# A two-helix minibinder against an Mrr-like restriction protein

Target, a bacterial restriction system protein with an Mrr-like N-terminal domain (possibly only part of the protein): MTIPDYQTFMLPFLRILGDEKEHTLKEIYEKLANLFELTDEEREELLPSGPIKYKNRISWAQTYLKKAGLLESAGRGKFYITQRGIDVLNEHPDKIDVNYLERYKEFQEFHGTDNSSSQNEDDYSLPRSIETNLSPEENLYKSYQDVRKGLI

Starting binder, 69 residues: NPLTETERGVAEFDRAADAILQGPIRGMRVAKRAGSRELMRQVQDEADRRHSALVDRYLAEADAEEAAQ

Predicted complex (target, then binder):
């Protein structure tokens, strides 16, 4: 009795677009809620941050699929599958997740890959934190502030 | 102007999403390496809040455009 995570929504989302027609996000919310048999309670469940949970997770799936080039916006809240998306469906994958999407350069540029061990600039690595004379608690707080700067 | 209003609206959403979401995604990687469950929760909550606000704005703009026709 749990709402699927956003990665679980990716393949079913893309399959709905397989008719190569324009679709809206509102339409996809309803179709995926029905496909996964979400209860009325699950459809009303909120994230701790406030948004409706299942809609938020489906919307993250859309964003990631779009950045990977598997769908494209047509404006006015409409979008459609790309040829790359069609090629993915024709491969009959068991799932689409972040690891799958890392195959696409556009997604790597958006997501920032951890697969590149040679990239270390602007990384917020804890062992390379700012001061060696800080207590463990102070170093954790500093790392938290660095994350918040990246969020703002 | 080679872009229609619809194409311009899509481009604006994409730029806003990139500008706002890149930081939270990087922050989740930092929090994961640090092994901090609390930091992960805070970063995820902020990312979800920002993302839903972008989506809500995009959908509201689409509804307003449709109603104006």
């Amino acid at each position: 009795m749990t709402i699927p995570d956003y990665q679980t929504f990716m393949l079913p989302f893309l399959r709905i677009l397989g008719d190569e027609k324009e679709h809206t996000l509102k339409e996809i919310y309803e179709k995926l809620a029905n496909l996964f048999e979400l209860t009325d309670e699950e459809r009303e469940e909120l994230l701790p941050s406030g948004p409706i949970k299942y809609k938020n997770r489906i919307s993250w799936a859309q964003t990631y699929l779009k950045k990977a080039g598997l769908l494209e916006s047509a404006g006015r809240g409409k979008f459609y599958i790309t040829q790359r998306g069609i090629d993915v469906l024709n491969e009959h994958p068991d799932k689409i997740d972040v690891n799958y999407l890392e195959r696409y350069k556009e997604f790597q540029e958006f997501h920032g890959t951890d697969n590149s061990s040679s990239q270390n600039e602007d990384d917020y690595s804890l062992p390379r934190s700012i001061e060696t004379n800080l207590s463990p608690e102070e170093n954790l707080y500093k790392s938290y502030q660095d994350v918040r700067k990246g969020l703002i | 102007n080679p872009l229609t209003e619809t194409e311009r609206g899509v481009a604006e959403f994409d730029r806003a999403a990139d500008a706002i979401l890149q930081g939270p995604i990087r922050g989740m990687r930092v929090a994961k390496r640090a092994g901090s469950r609390e930091l992960m929760r805070q970063v995820q909550d902020e990312a979800d809040r920002r993302h839903s606000a972008l989506v809500d704005r995009y959908l509201a703009e689409a509804d307003a455009e449709e109603a104006a026709q």

The binder's two helices lay across a site that included the target's aromatic Trp60 and Phe110, basic Lys26, Lys66, Lys67 and Arg76, and a helix bearing Tyr144. All structures and binding outcomes here were predicted by computer, not measured. Each mutant was compared with the parent sequence, meaning the best design up to that point. Substitutions always refer to the binder.

## The loop and the second helix

The first mutant combined S36D and E46D. Ser36, in the loop between the helices, had grazed target Leu140, while Glu46 rested on target Leu151. The pair was predicted to help binding greatly, and both were carried forward. Asp36 hydrogen-bonded to target Tyr144, Asp46 kept the Leu151 contact, and the binder shifted, bringing its Val30 and Ala34 against Tyr144 too. Better engagement of that tyrosine may explain the gain, though neither substitution was tested alone.

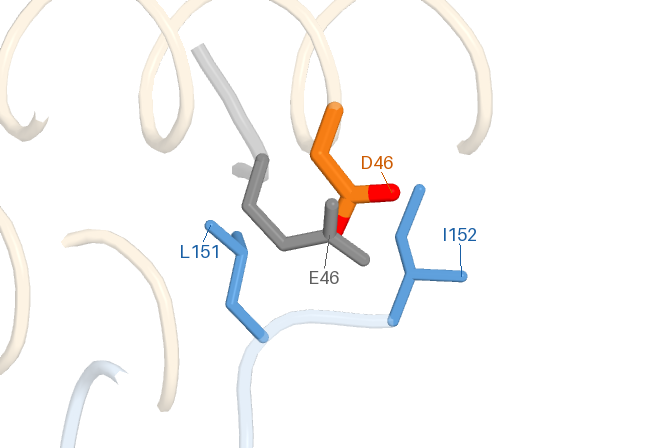
E46D beside target Leu151 and Ile152, with the old side chain gray, the new one orange and target residues blue. Here and below, any dashes link polar atoms that lie close in one sampled model; some don't hold up in repeat predictions, and the text doesn't count them.

D36F replaced the aspartate bonded to target Tyr144. The predicted binding outlook was strongly negative, and the parent stayed. No reliable pose emerged. Phenylalanine cannot accept that hydrogen bond, and its ring may have been too bulky for the loop.

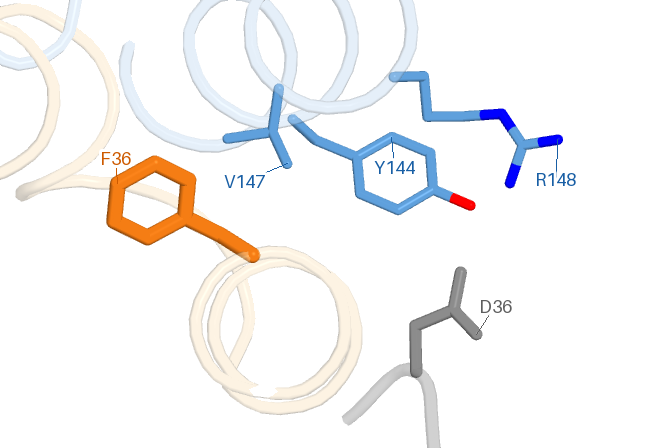
D36F, laid onto the earlier pose, with target Tyr144, Val147 and Arg148.

## The first helix and the target's basic and aromatic residues

F13Y and Q22R altered two residues that had only brushed target Gln62 and Phe110, respectively. The modelled grip tightened, and both joined the parent sequence. Tyr13 lightly touched target Gln62 and Thr63, while Arg22 settled against Phe110. Arginine's flat, charged end suits an aromatic face, but the credit could belong to either substitution.

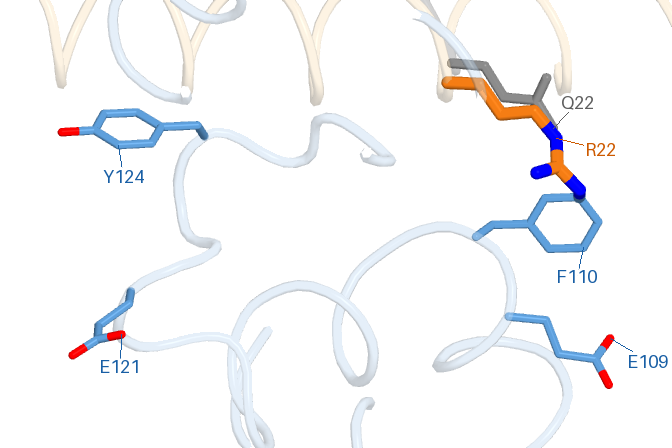
Q22R with target Glu109, Phe110, Glu121 and Tyr124.

Asp14 had formed a salt bridge with target Lys66. Under D14T, the predicted interface became much weaker, and the mutant was set aside. Thr14 still hydrogen-bonded to the lysine. Losing the charge pairing may have mattered in this particular parent, though the contacts hardly explained so large a drop.

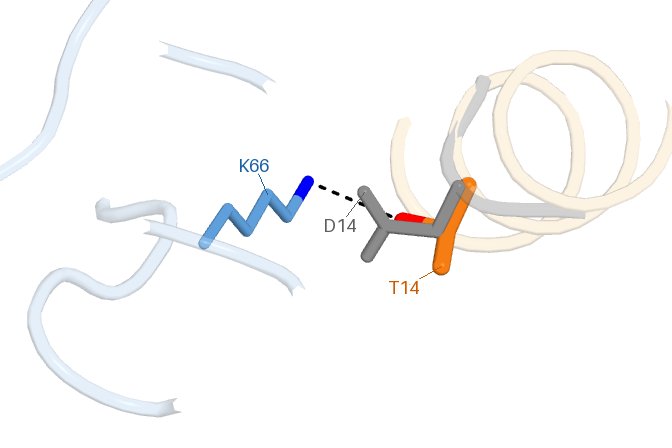
D14T with target Lys66.

## The central groove and the Arg76 loop

V43T and D48G came together in the second helix. Val43 had leaned on target Leu151; Asp48 had nestled against target Leu47 and Asn56, hydrogen-bonding to Asn56 through backbone and to Trp60. Binding appeared to suffer badly in the prediction, so neither was kept. The binder found no dependable placement. Glycine removes the side chain and tends to destabilize helices, while threonine makes a greasy contact more polar, so either could have contributed.

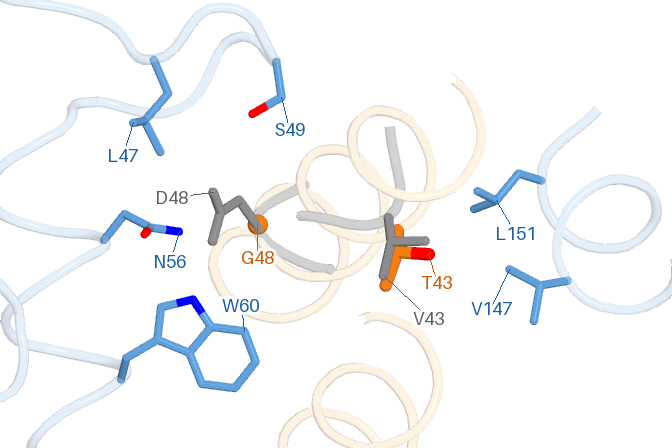
D48G and V43T, laid onto the earlier pose, with target Leu47, Asn56, Trp60 and Leu151.

R26E and Y58R changed an arginine that skimmed target Leu126 and a tyrosine that lay on target Arg76 and Gly77. The computed outlook was decidedly unfavorable, and the parent stood. The pose moved, Glu26 had no lasting contact, and Arg58 only grazed the loop. Exchanging a flat ring for a positive charge beside Arg76 may have been costly.

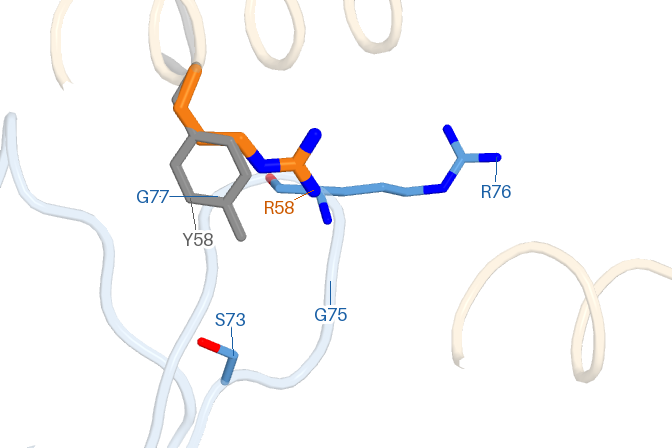
Y58R with target Ser73, Gly75, Arg76 and Gly77.

R26Q and Y58I replaced the same two residues, again those near target Leu126 and Arg76. The predicted hold loosened, and this pair was also dropped. Gln26 made no stable contact, while Ile58 packed against Arg76 but not Gly77, and the binder shifted. Both mutants were consistent with a preference for tyrosine's broad ring, but both also removed Arg26.

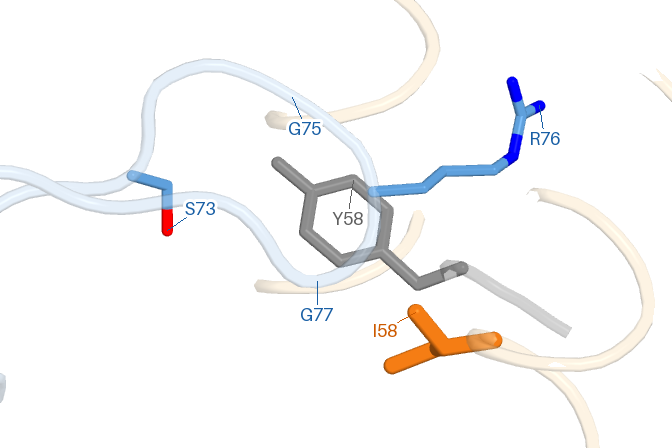
Y58I with target Ser73, Gly75, Arg76 and Gly77.

Asp48 had engaged target Leu47, Asn56 and Trp60, and Leu59 had packed against target Leu25 and Lys26. With D48F and L59Q, the interface was expected to be far weaker, and the parent was retained. No convincing pose was found. A large ring probably fitted poorly in the aspartate's polar niche, although losing the leucine's hydrophobic contact could also have hurt.

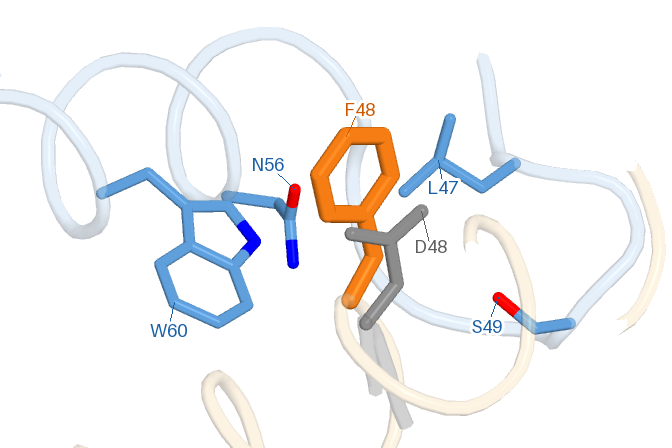
D48F, laid onto the earlier pose, with target Leu47, Ser49, Asn56 and Trp60.

## Around the rim of the site

R26I was paired with D63L. Arg26 had lightly touched target Leu126, and Asp63 had formed a salt bridge with target Lys26. The model suggested severe harm to binding, and both were discarded. In a shifted pose, Ile26 brushed target Thr113 and Val147, and Leu63 had no steady partner. The lost bridge was one plausible cause. Another was the loss of Arg26, shared by three weaker mutants but never isolated.

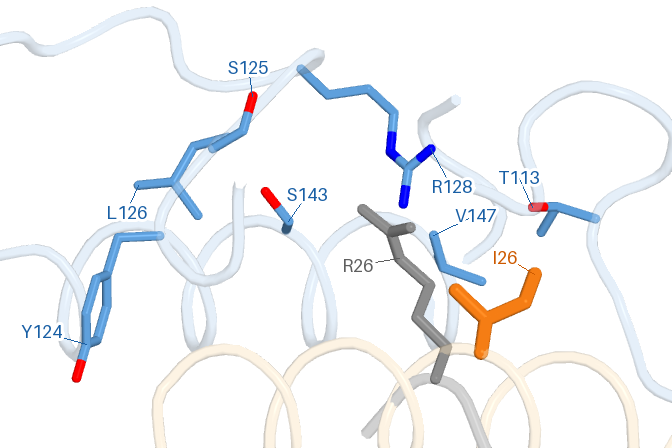
R26I with target Thr113, Tyr124, Leu126 and Val147.

P24Y replaced a first-helix proline that had no consistent target contact. Its predicted outlook was positive, and it entered the parent sequence. Tyr24 only grazed target Tyr64, but elsewhere binder Glu5 and Tyr58 gained backbone hydrogen bonds with target Arg76 and Gly77, and Arg29 met target Tyr124. Proline interrupts a helix's hydrogen bonding, so its removal may have mattered more than the new ring.

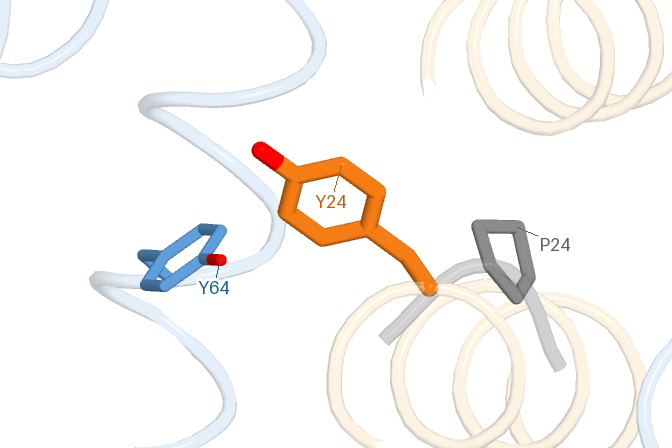
P24Y with target Tyr64.

D14T was then applied to the new parent, where Asp14 still paired with target Lys66. The computed grip stayed about as it was, and Asp14 was retained. Thr14 again hydrogen-bonded to the lysine. The cost of this substitution thus depended on its background; perhaps the proline-free helix relied less on that salt bridge.

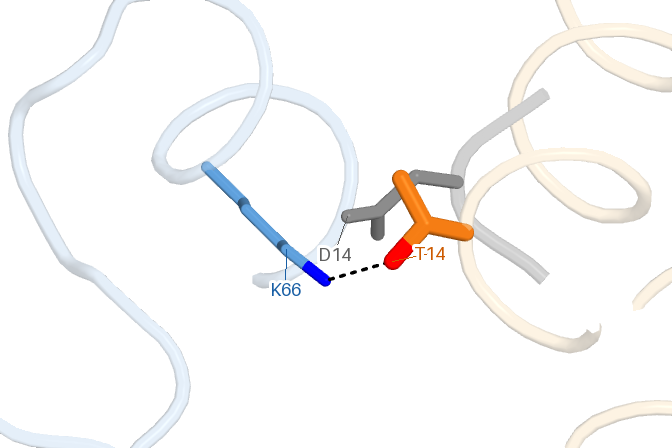
D14T in the Tyr24 background, with target Lys66.

Arg29 had rested against target Tyr124. Under R29F, the modelled interface was neither stronger nor weaker, and the parent was unchanged. Phe29 found no regular partner, suggesting that the arginine's contact had contributed little.

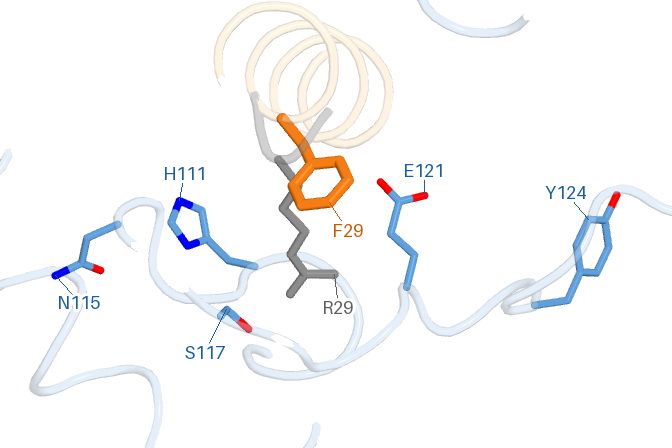
R29F with target His111, Glu121 and Tyr124.

## The Trp60 and Phe110 patches and their surroundings

R33D accompanied D48S. Arg33 had just reached target Asp122, while Asp48 held its contacts with target Leu47, Asn56 and Trp60. Predicted binding declined, and neither was adopted. The pose shifted, Asp33 made no steady contact, and Ser48 kept only the backbone hydrogen bond to Asn56. Serine was probably too short to bond to Trp60, though a negative charge introduced near Asp122 may have shared the blame.

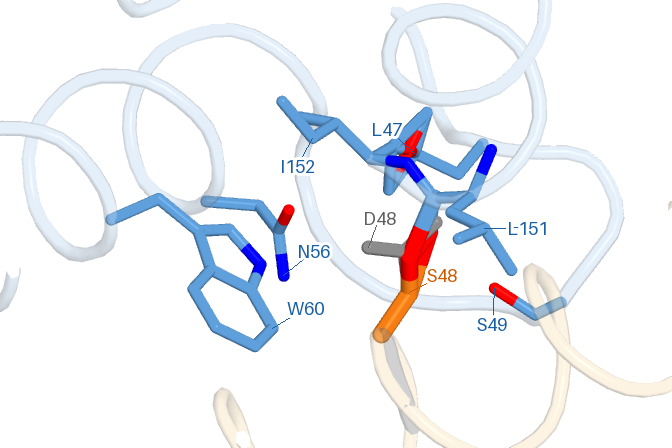
D48S, with the old binder laid onto the new pose, near target Leu47, Asn56 and Trp60.

D18E lengthened a residue that had formed a salt bridge with target Lys67 and packed against target Phe110. The predicted outlook was neutral, so Asp18 stayed. Glu18 preserved both contacts, suggesting there was room for the longer acid.

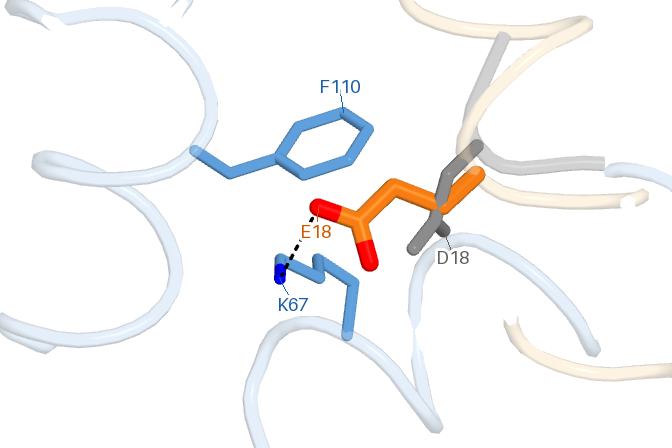
D18E with target Lys67 and Phe110.

D18G removed that same side chain, alongside G27A at a glycine that had grazed target Val147. The expected hold was essentially unchanged, and neither was carried forward. Gly18 scarcely reached target Lys67 and Phe110, and Ala27 had no stable contact. The salt bridge therefore looked dispensable, unless helix-favoring alanine had offset its loss.

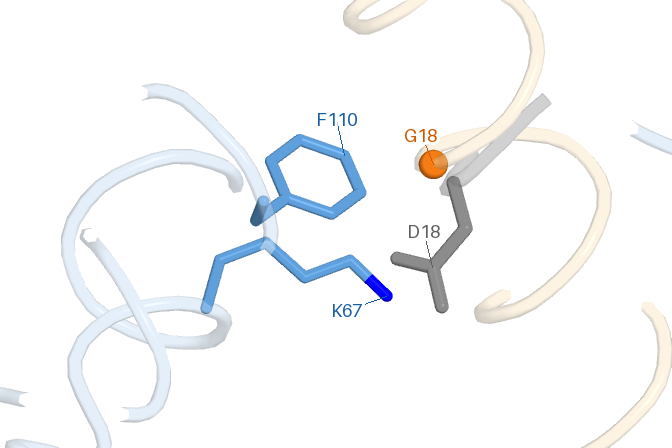
D18G with target Lys67 and Phe110.

K32Q and E66Q neutralized two residues with no persistent target contact. The predicted interface remained about as strong, and the parent was kept. The pose shifted, but Gln32 still had no steady partner and Gln66 only brushed target Lys78, as might be expected of peripheral positions.

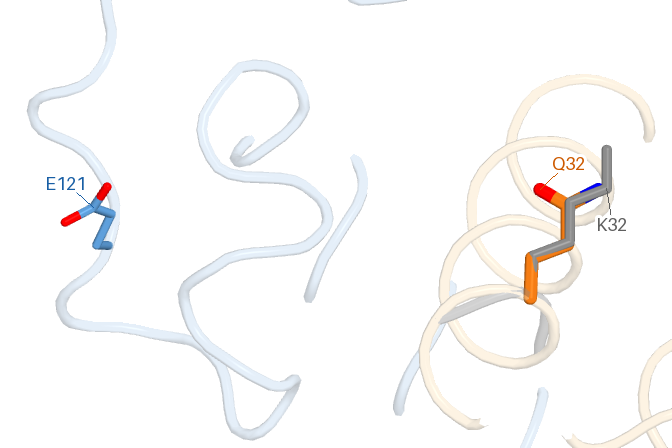
K32Q with target Glu121.

## What the target favored

The best design carried F13Y, Q22R, P24Y, S36D and E46D, and was predicted to bind far better than the starting binder, with a confidently modelled interface.

Final sequence: NPLTETERGVAEYDRAADAILRGYIRGMRVAKRAGDRELMRQVQDDADRRHSALVDRYLAEADAEEAAQ

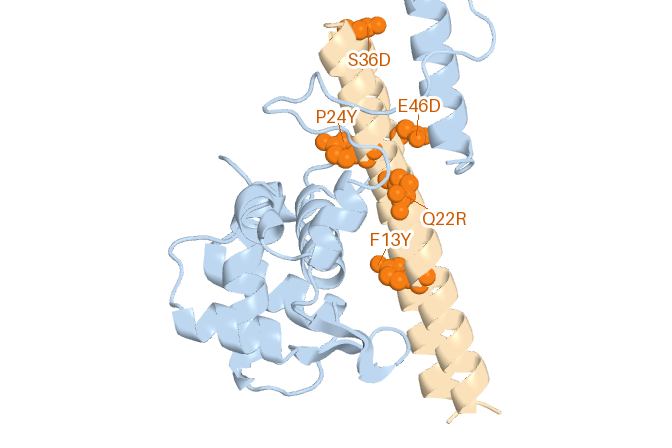
The whole final complex, with the target pale blue, the binder pale orange and side chains that differ from the start as orange spheres.

The predictions favored a hydrophobic first-helix face, with binder Ile20, Leu21 and Ile25 covering target Trp60, Tyr64 and Phe110, and Arg22 also lying on Phe110. On the second helix, Asp48, His51 and Ser52 supplied hydrogen bonds to target Trp60, Thr63 and Asn56. Tyr58 covered the target's Arg76 loop, and binder acids at 61, 63 and 65 met target Arg76 and Lys26. Several of these positions were never varied, so their roles rested on modelled contacts alone.

The predictions also favored tyrosine over proline at binder position 24, and aspartate over phenylalanine at 36, although Asp36's bond to target Tyr144 was not among the final contacts. They argued against replacing Asp48, Arg26, Tyr58 or Asp63, with the caution that these were only changed in pairs. Positions 18, 29, 32 and 66 appeared tolerant, while an acid at 14 remained the safer choice opposite target Lys66.